What ribonuclease P protein asks of a minibinder

A lone tyrosine sits on a strand amid arginines and nonpolar side chains at this site on the target, the ribonuclease P protein component from Chloroflexota. All structures and binding effects here are computed, and none is measured by experiment.

Target sequence: MRRRADFDRVFQQGRHNSARLLALRSVPNEAQWTRCGYAVPKRVGNAVTRNLVRRRLREITRSLPVAEGYDLVISVRAEAAQATFAALKAELMLLLKRARLLEAPAEPRSRS

Starting binder sequence: MSEKEVKKALAKALGLSLEELEELLSEPGYEFFFKTALEEFPPKSAEEAEELAENIAEAFKDMQ

The two are predicted to dock like this:
Amino acid sequence: MRRRADFDRVFQQGRHNSARLLALRSVPNEAQWTRCGYAVPKRVGNAVTRNLVRRRLREITRSLPVAEGYDLVISVRAEAAQATFAALKAELMLLLKRARLLEAPAEPRSRS
Amino acid sequence: MSEKEVKKALAKALGLSLEELEELLSEPGYEFFFKTALEEFPPKSAEEAEELAENIAEAFKDMQ
């Protein structure tokens, strides 16, 4: 019984941010690394297109200094069907930054 | 549409019983994704519930 209530509290304690093309929800996990899921609805395109978008978003996420120890869900919103890939990339980076999940390279930027 | 209908479609898409699906969803990462997807894409019909379930099933394969 307490497990169900605990999960509800963790889910509600998570951060979520949305923008026109993408949404990001995050919650701390108990693992040492971050896990990321990508929800790409059928309105984005056929299966080939959806897999391409999911793969691209995964590659962007893995190439960034994302904070460890979180579960992330990146959702592609209906408006993204007409968006460029550059706009999707820029928005994903923005959402991660807003959620404070981008550990920007402190050395080049923070040498002050 | 109810969360229960989405779970039924998801179990079918994954080839699981509902009991096996609930066991999978008891893992925090899978539950978090499922709840998030349901919130972001609330289905308004049985067709939409099946579409959402297929989307979730595809994503679960990537989370392995």

The 64-residue starting binder has no reliable predicted pose. Each trial mutates the binder and is compared with the best design so far, initially the starting sequence.

Trial 1. Q: What does F32K, in helix 3, do? A: The variant is expected to be a weaker binder and is dropped. A charged chain replaces an aromatic ring, but neither version docks reliably, so contacts cannot explain the decline.

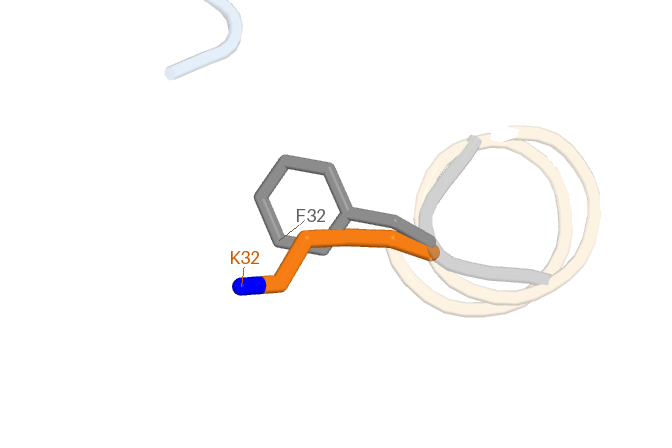
F32K, with the old binder overlaid on the new pose and no target residue near enough to draw; close-ups show old side chains gray, new ones orange and target residues blue. Each close-up shows one of several predicted models, with close polar atoms joined by dashes; the discussion ignores those that don't recur across predictions.

Trial 2. Q: How does the loop mutation F41Y fare? A: It is about level by the score and is not kept. A pose emerges in which the tyrosine touches target Ala39 and Pro41 and hydrogen bonds to the backbone of Ala39 and Val76, yet this brings no clear advantage.

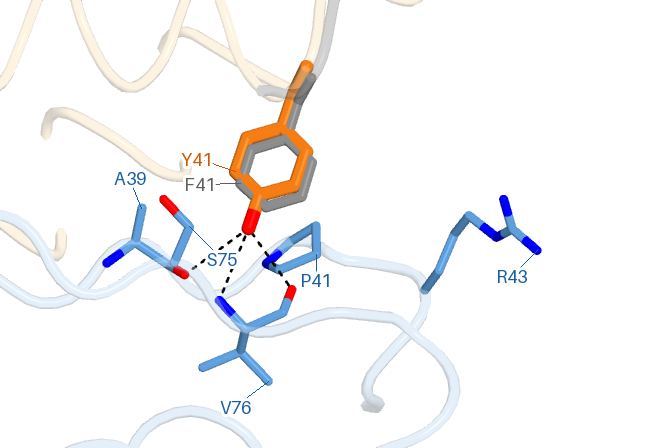
F41Y with target Ala39, Pro41, Arg43, Ser75 and Val76.

Trial 3. Q: What follows from S26W, F33Y, N55W and D62Y, across helices 2 to 4? A: The set is inferior by the score and is discarded. Despite the added aromatic bulk, the pose remains uncertain, and no single mutation can be blamed.

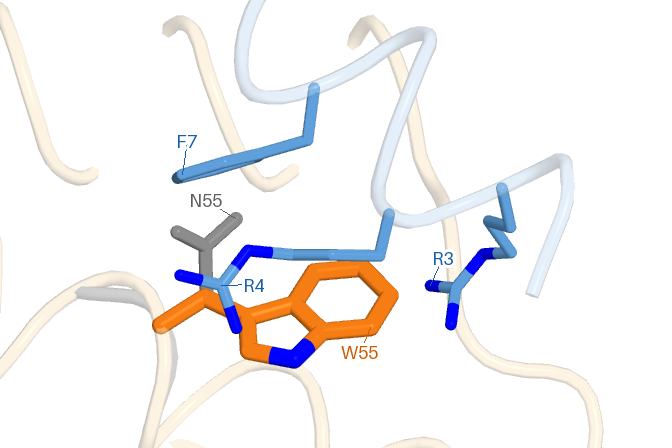
N55W, with the old binder overlaid on the new pose, beside target Arg3, Arg4 and Phe7.

Trial 4. Q: What about E27D, in the loop before helix 3? A: Stronger binding is expected, and this becomes the best design so far. The binder gains a credible pose, with Asp27 forming a salt bridge to target Arg35. The shorter side chain may place the same negative charge more favorably.

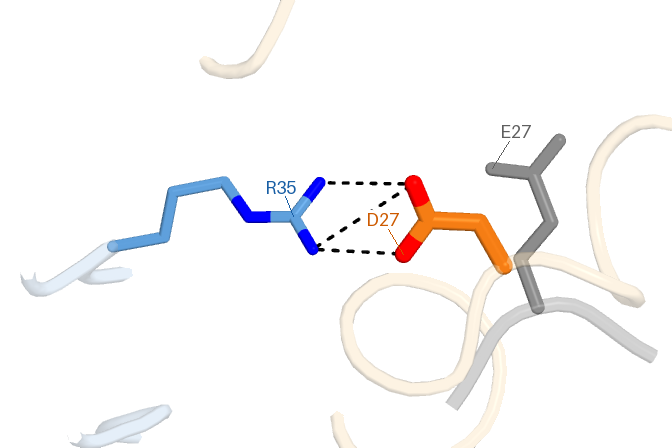
E27D with target Arg35.

Trial 5. Q: How does E31Y, in helix 3, compare? A: Predicted binding is essentially unchanged, so Glu31 stays. The glutamate rests against target Phe7, whereas tyrosine finds no lasting contact. Binder Phe32 also loses Phe7, while binder Asn55 gains target Ala39.

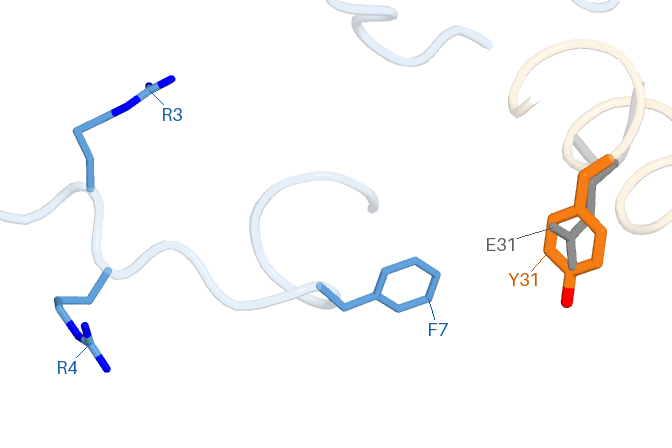
E31Y with target Arg3, Arg4 and Phe7.

Trial 6. Q: And E31M at the same position? A: This variant is superior by the score and is carried forward. Methionine keeps the contact with target Phe7, while binder Phe32 and Asn55 change partners just as in trial 5. A flexible, nonpolar chain probably suits that ring better than a charged chain or a rigid tyrosine.

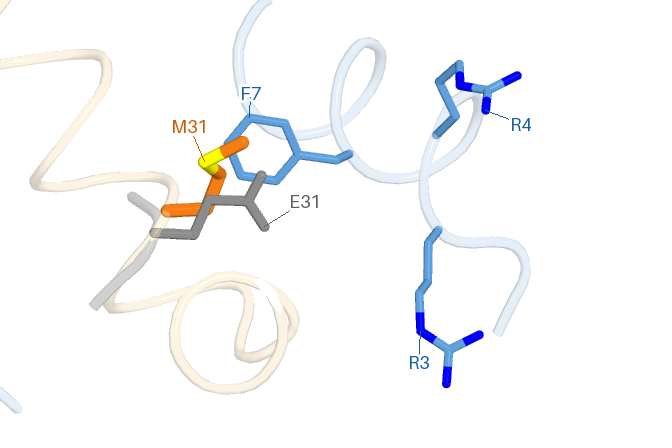
E31M with target Arg3, Arg4 and Phe7.

Trial 7. Q: What happens with S26T, E40P, F41L and E51L, spanning helices 2 to 4? A: A much weaker binder is expected, and the set is rejected. No dependable pose survives. Previously, binder Glu40 hydrogen bonds to target His16, Phe41 touches target Ala39, Pro41 and Ser75, and Glu51 pairs with target Lys42, while Ser26 only grazes target Arg3. Losing two acids or putting proline in a helix could each contribute.

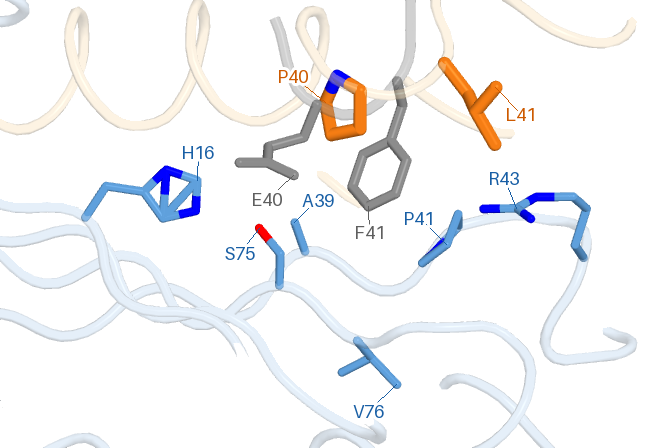
F41L and E40P with target His16, Ala39, Pro41, Arg43, Ser75 and Val76.

Trial 8. Q: How do F32Y in helix 3, F41N in the following loop, and E51L and N55A in helix 4 fare? A: They are far inferior by the score and are dropped. The pose again becomes unreliable. Binder Phe32 had nestled among target Phe11, Arg25, Ser26, Val27, Asp71 and Val73, and Asn55 had hydrogen bonded to target Arg54 and the Val40 backbone. Trials 7 and 8 both replace Phe41 and Glu51, which casts suspicion on those mutations without isolating either.

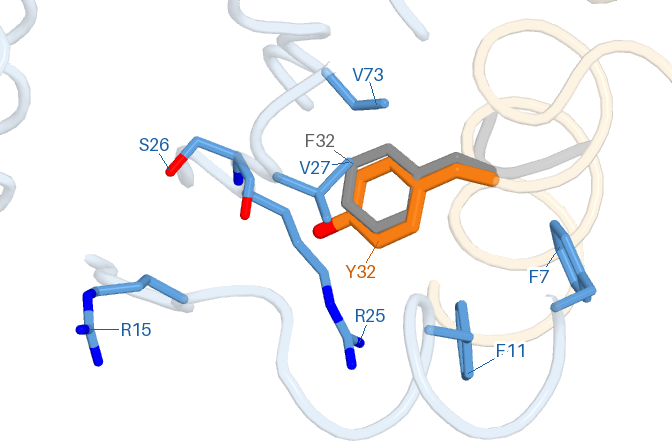
F32Y, overlaid on the earlier design's pose, with target Phe7, Phe11, Arg25, Val27 and Val73.

Trial 9. Q: What do E51D, E58R and A59G do in helix 4? A: The variant is expected to be a much stronger binder, and all three are kept. Asp51 preserves the salt bridge to target Lys42. Binder Arg58, replacing a glutamate with no stable contact, hydrogen bonds to target Asn51 and lies against Arg54 despite their like charges. Gly59 brushes target Gly37 and Tyr38, and may let the helix settle closer: binder Asp62 now reaches target Tyr38 and Arg54, and Met63 reaches Arg35. The credit belongs to the group.

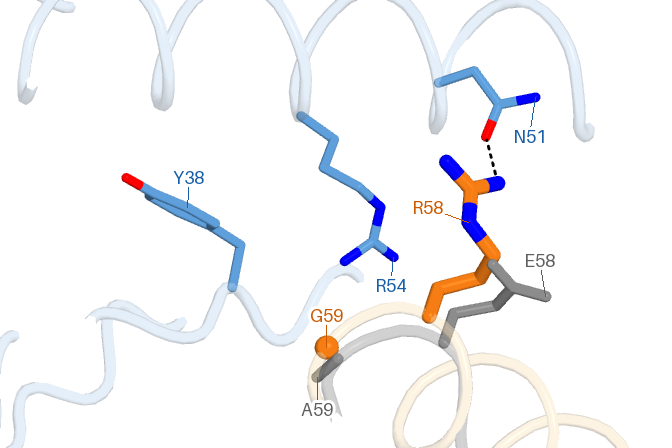
E58R and A59G with target Tyr38, Asn51 and Arg54.

Trial 10. Q: What is the effect of K35L, in helix 3? A: The score hardly moves, and the mutation is set aside. Both residues lean on target Phe11, so lysine's hydrocarbon stem may already supply what leucine offers.

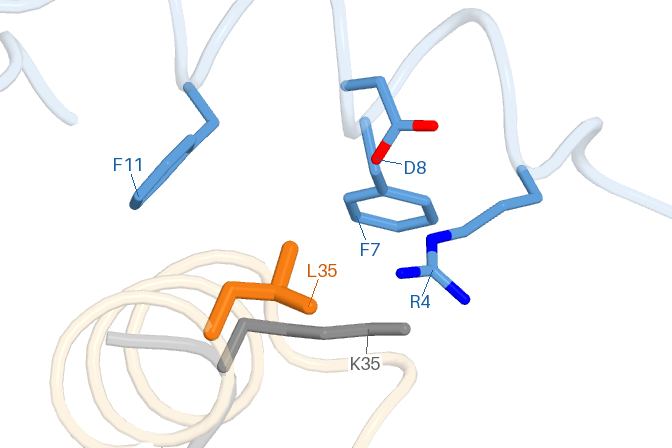
K35L with target Arg4, Phe7, Asp8 and Phe11.

Trial 11. Q: What if K35L comes with K4E in helix 1 and T36S in helix 3? A: The trio is superior by the score and is adopted. Leu35 now touches target Phe7 and Val10 as well as Phe11. Ser36 keeps target Val73 but gives up threonine's contact with Arg25, and binder Glu39 loses its salt bridge to that arginine. Position 4 has no persistent contact either way, though an acid may complement this basic target. Since K35L alone is neutral, the gain seems to need at least one companion.

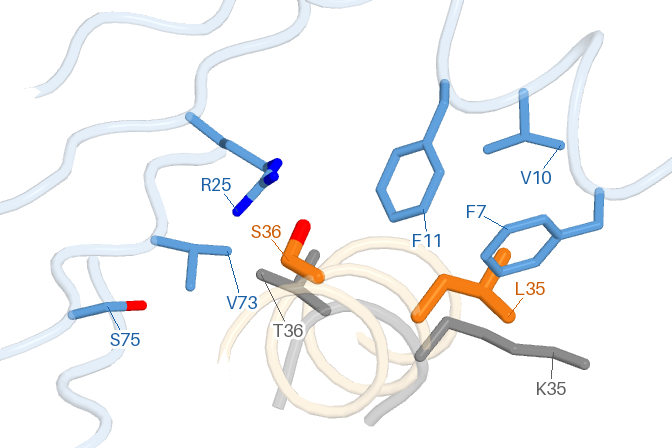
T36S and K35L with target Phe7, Val10, Phe11, Arg25, Val73 and Ser75.

Trial 12. Q: How do A13V in helix 1, L38R in helix 3, and A49V and N55F in helix 4 compare? A: Binding is expected to be stronger, and all four carry forward. Phe55 trades asparagine's hydrogen bond to the target Val40 backbone for packing across Ala39, Val40 and Pro41, a nonpolar stretch that plausibly suits a ring. Binder Asp51 swaps its salt bridge with target Lys42 for a hydrogen bond to that residue's backbone. Neither new valine holds a target contact, and Arg38 brings a like charge near target Arg4. Phe55 is the likeliest contributor, but is not tested alone.

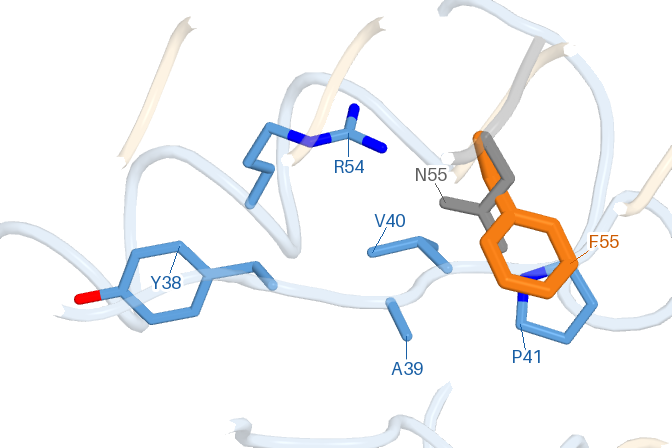
N55F with target Tyr38, Ala39, Val40, Pro41 and Arg54.

Trial 13. Q: What comes of Y30F, E39R and E40V, all in helix 3? A: Far weaker binding is expected, so none is retained. The binder no longer docks convincingly. Its Tyr30 only skims target Arg35, but Glu39 lies against target Phe11 and Arg25, and Glu40 hydrogen bonds to His16 and forms salt bridges with Arg25 and Arg77. Removing two acids and adding a positive charge beside these arginines is the probable cause.

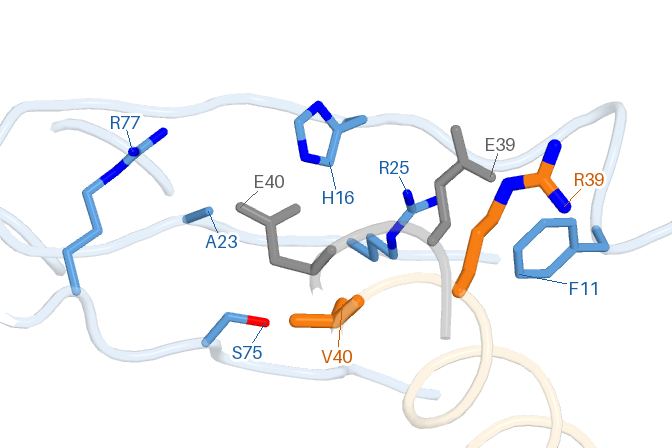
E40V and E39R with target Phe11, His16, Arg25, Ser75 and Arg77.

Trial 14. Q: What does E3G do in helix 1? A: By the score it is a tie, and Glu3 remains. Glycine loses the salt bridge to target Arg4, but binder Arg38 also ceases to sit near that arginine. Lost attraction and relieved repulsion may cancel.

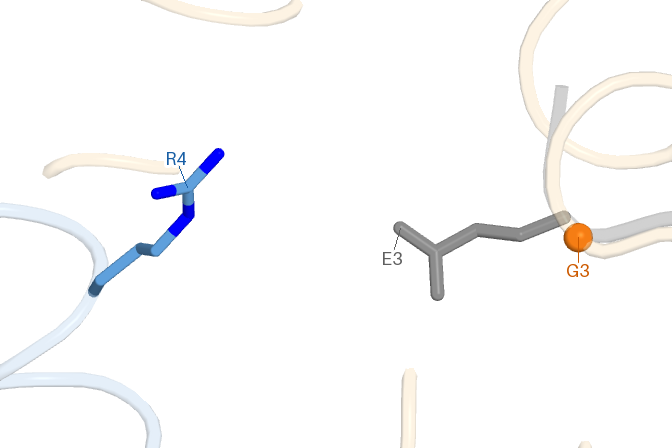
E3G with target Arg4.

Trial 15. Q: How does F32M, in helix 3, fare? A: It is inferior by the score, so Phe32 stays. Methionine reaches most of the same target residues, including Phe11, Val27 and Val73, but exchanges Ser26 for Leu72. Nearby, binder Glu39 takes over Glu40's salt bridge to target Arg25. Since lysine also does worse here, a flat ring may fill this space better than a flexible chain.

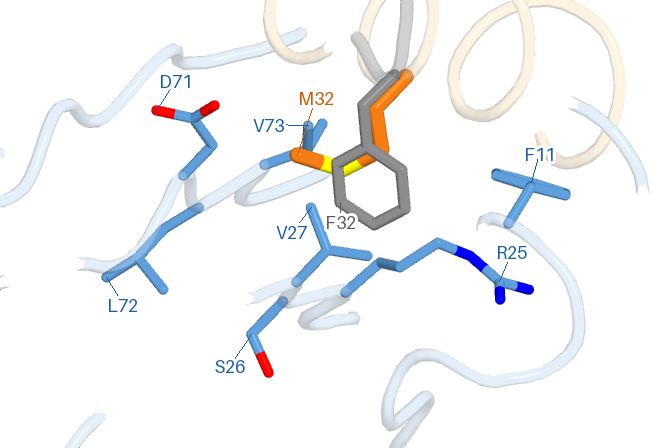
F32M with target Phe11, Arg25, Ser26, Val27, Asp71, Leu72 and Val73.

Trial 16. Q: What about D27V in the loop, E39Q in helix 3 and R58L in helix 4? A: Expected binding is much the same, and the set is not adopted. Val27 loses the salt bridge to target Arg35, while Gln39 keeps glutamate's contacts with Phe11 and Arg25. Leu58 still touches target Arg54, shedding both the hydrogen bond to Asn51 and the nearby like charges. Binder Asp62 gains a hydrogen bond to the target Tyr38 backbone, so gains may offset losses.

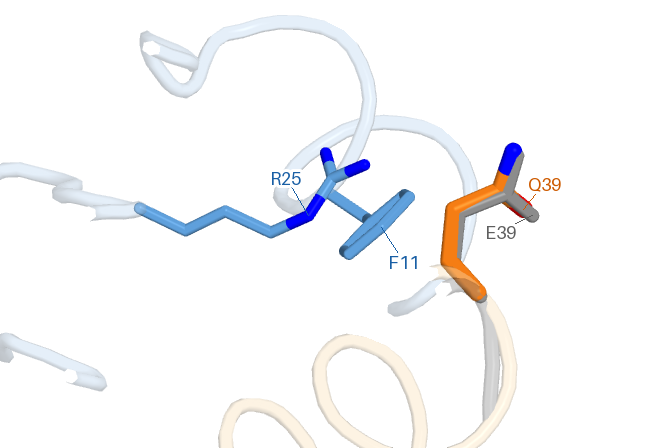
E39Q with target Phe11 and Arg25.

Trial 17. Q: What is the result of F33L, in helix 3? A: The two designs are comparable by the score, and Phe33 is retained. Leucine keeps target Val73 but loses Gly37, Tyr38 and Ala39. Binder Asp62 again gains a hydrogen bond to the Tyr38 backbone, perhaps compensating.

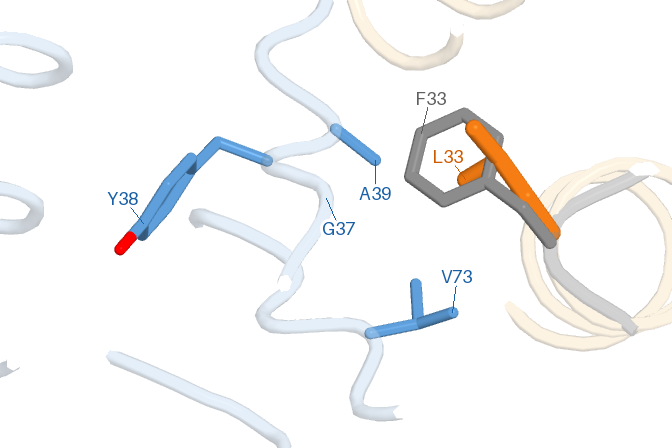
F33L with target Gly37, Tyr38, Ala39 and Val73.

The best design overall comes from trial 12. It carries K4E, A13V, E27D, E31M, K35L, T36S, L38R, A49V, E51D, N55F, E58R and A59G, has a confidently predicted interface, and is expected to bind far more strongly than the start.

Final binder sequence: MSEEEVKKALAKVLGLSLEELEELLSDPGYMFFFLSAREEFPPKSAEEVEDLAEFIARGFKDMQ

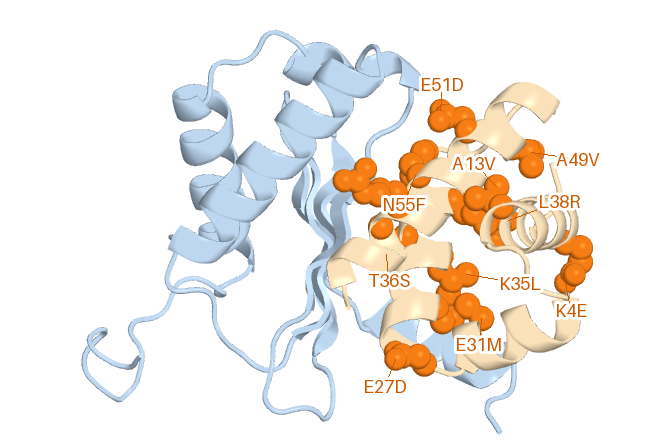
The whole final complex, with the target pale blue, the binder pale orange and side chains that differ from the start as orange spheres.

The predictions favor a binder whose helices 3 and 4 combine nonpolar packing with well-placed acids. Helix 3 is best served by phenylalanine at 32 among target Phe11, Val27 and Val73, and methionine at 31 against Phe7. Binder Phe41 and Phe55 flank target Pro41, and a tiny residue at 59 appears to suit the strand at Tyr38, though these preferences rest on grouped mutations.

Among the acids, the predictions favor binder Glu40 facing target Arg25 and Arg77, Asp51 and Glu54 near Lys42, and Asp62 facing Arg54 and Arg58. Asp27 helps early, by Arg35, but later looks replaceable within a group, as do Glu39 and Arg58 of the binder. Binder positions 3 and 33 each tolerate the smaller residue tried. The predictions argue against lysine or methionine at 32, and against combinations that remove the acid at 40 or replace Phe41 together with the acid at 51.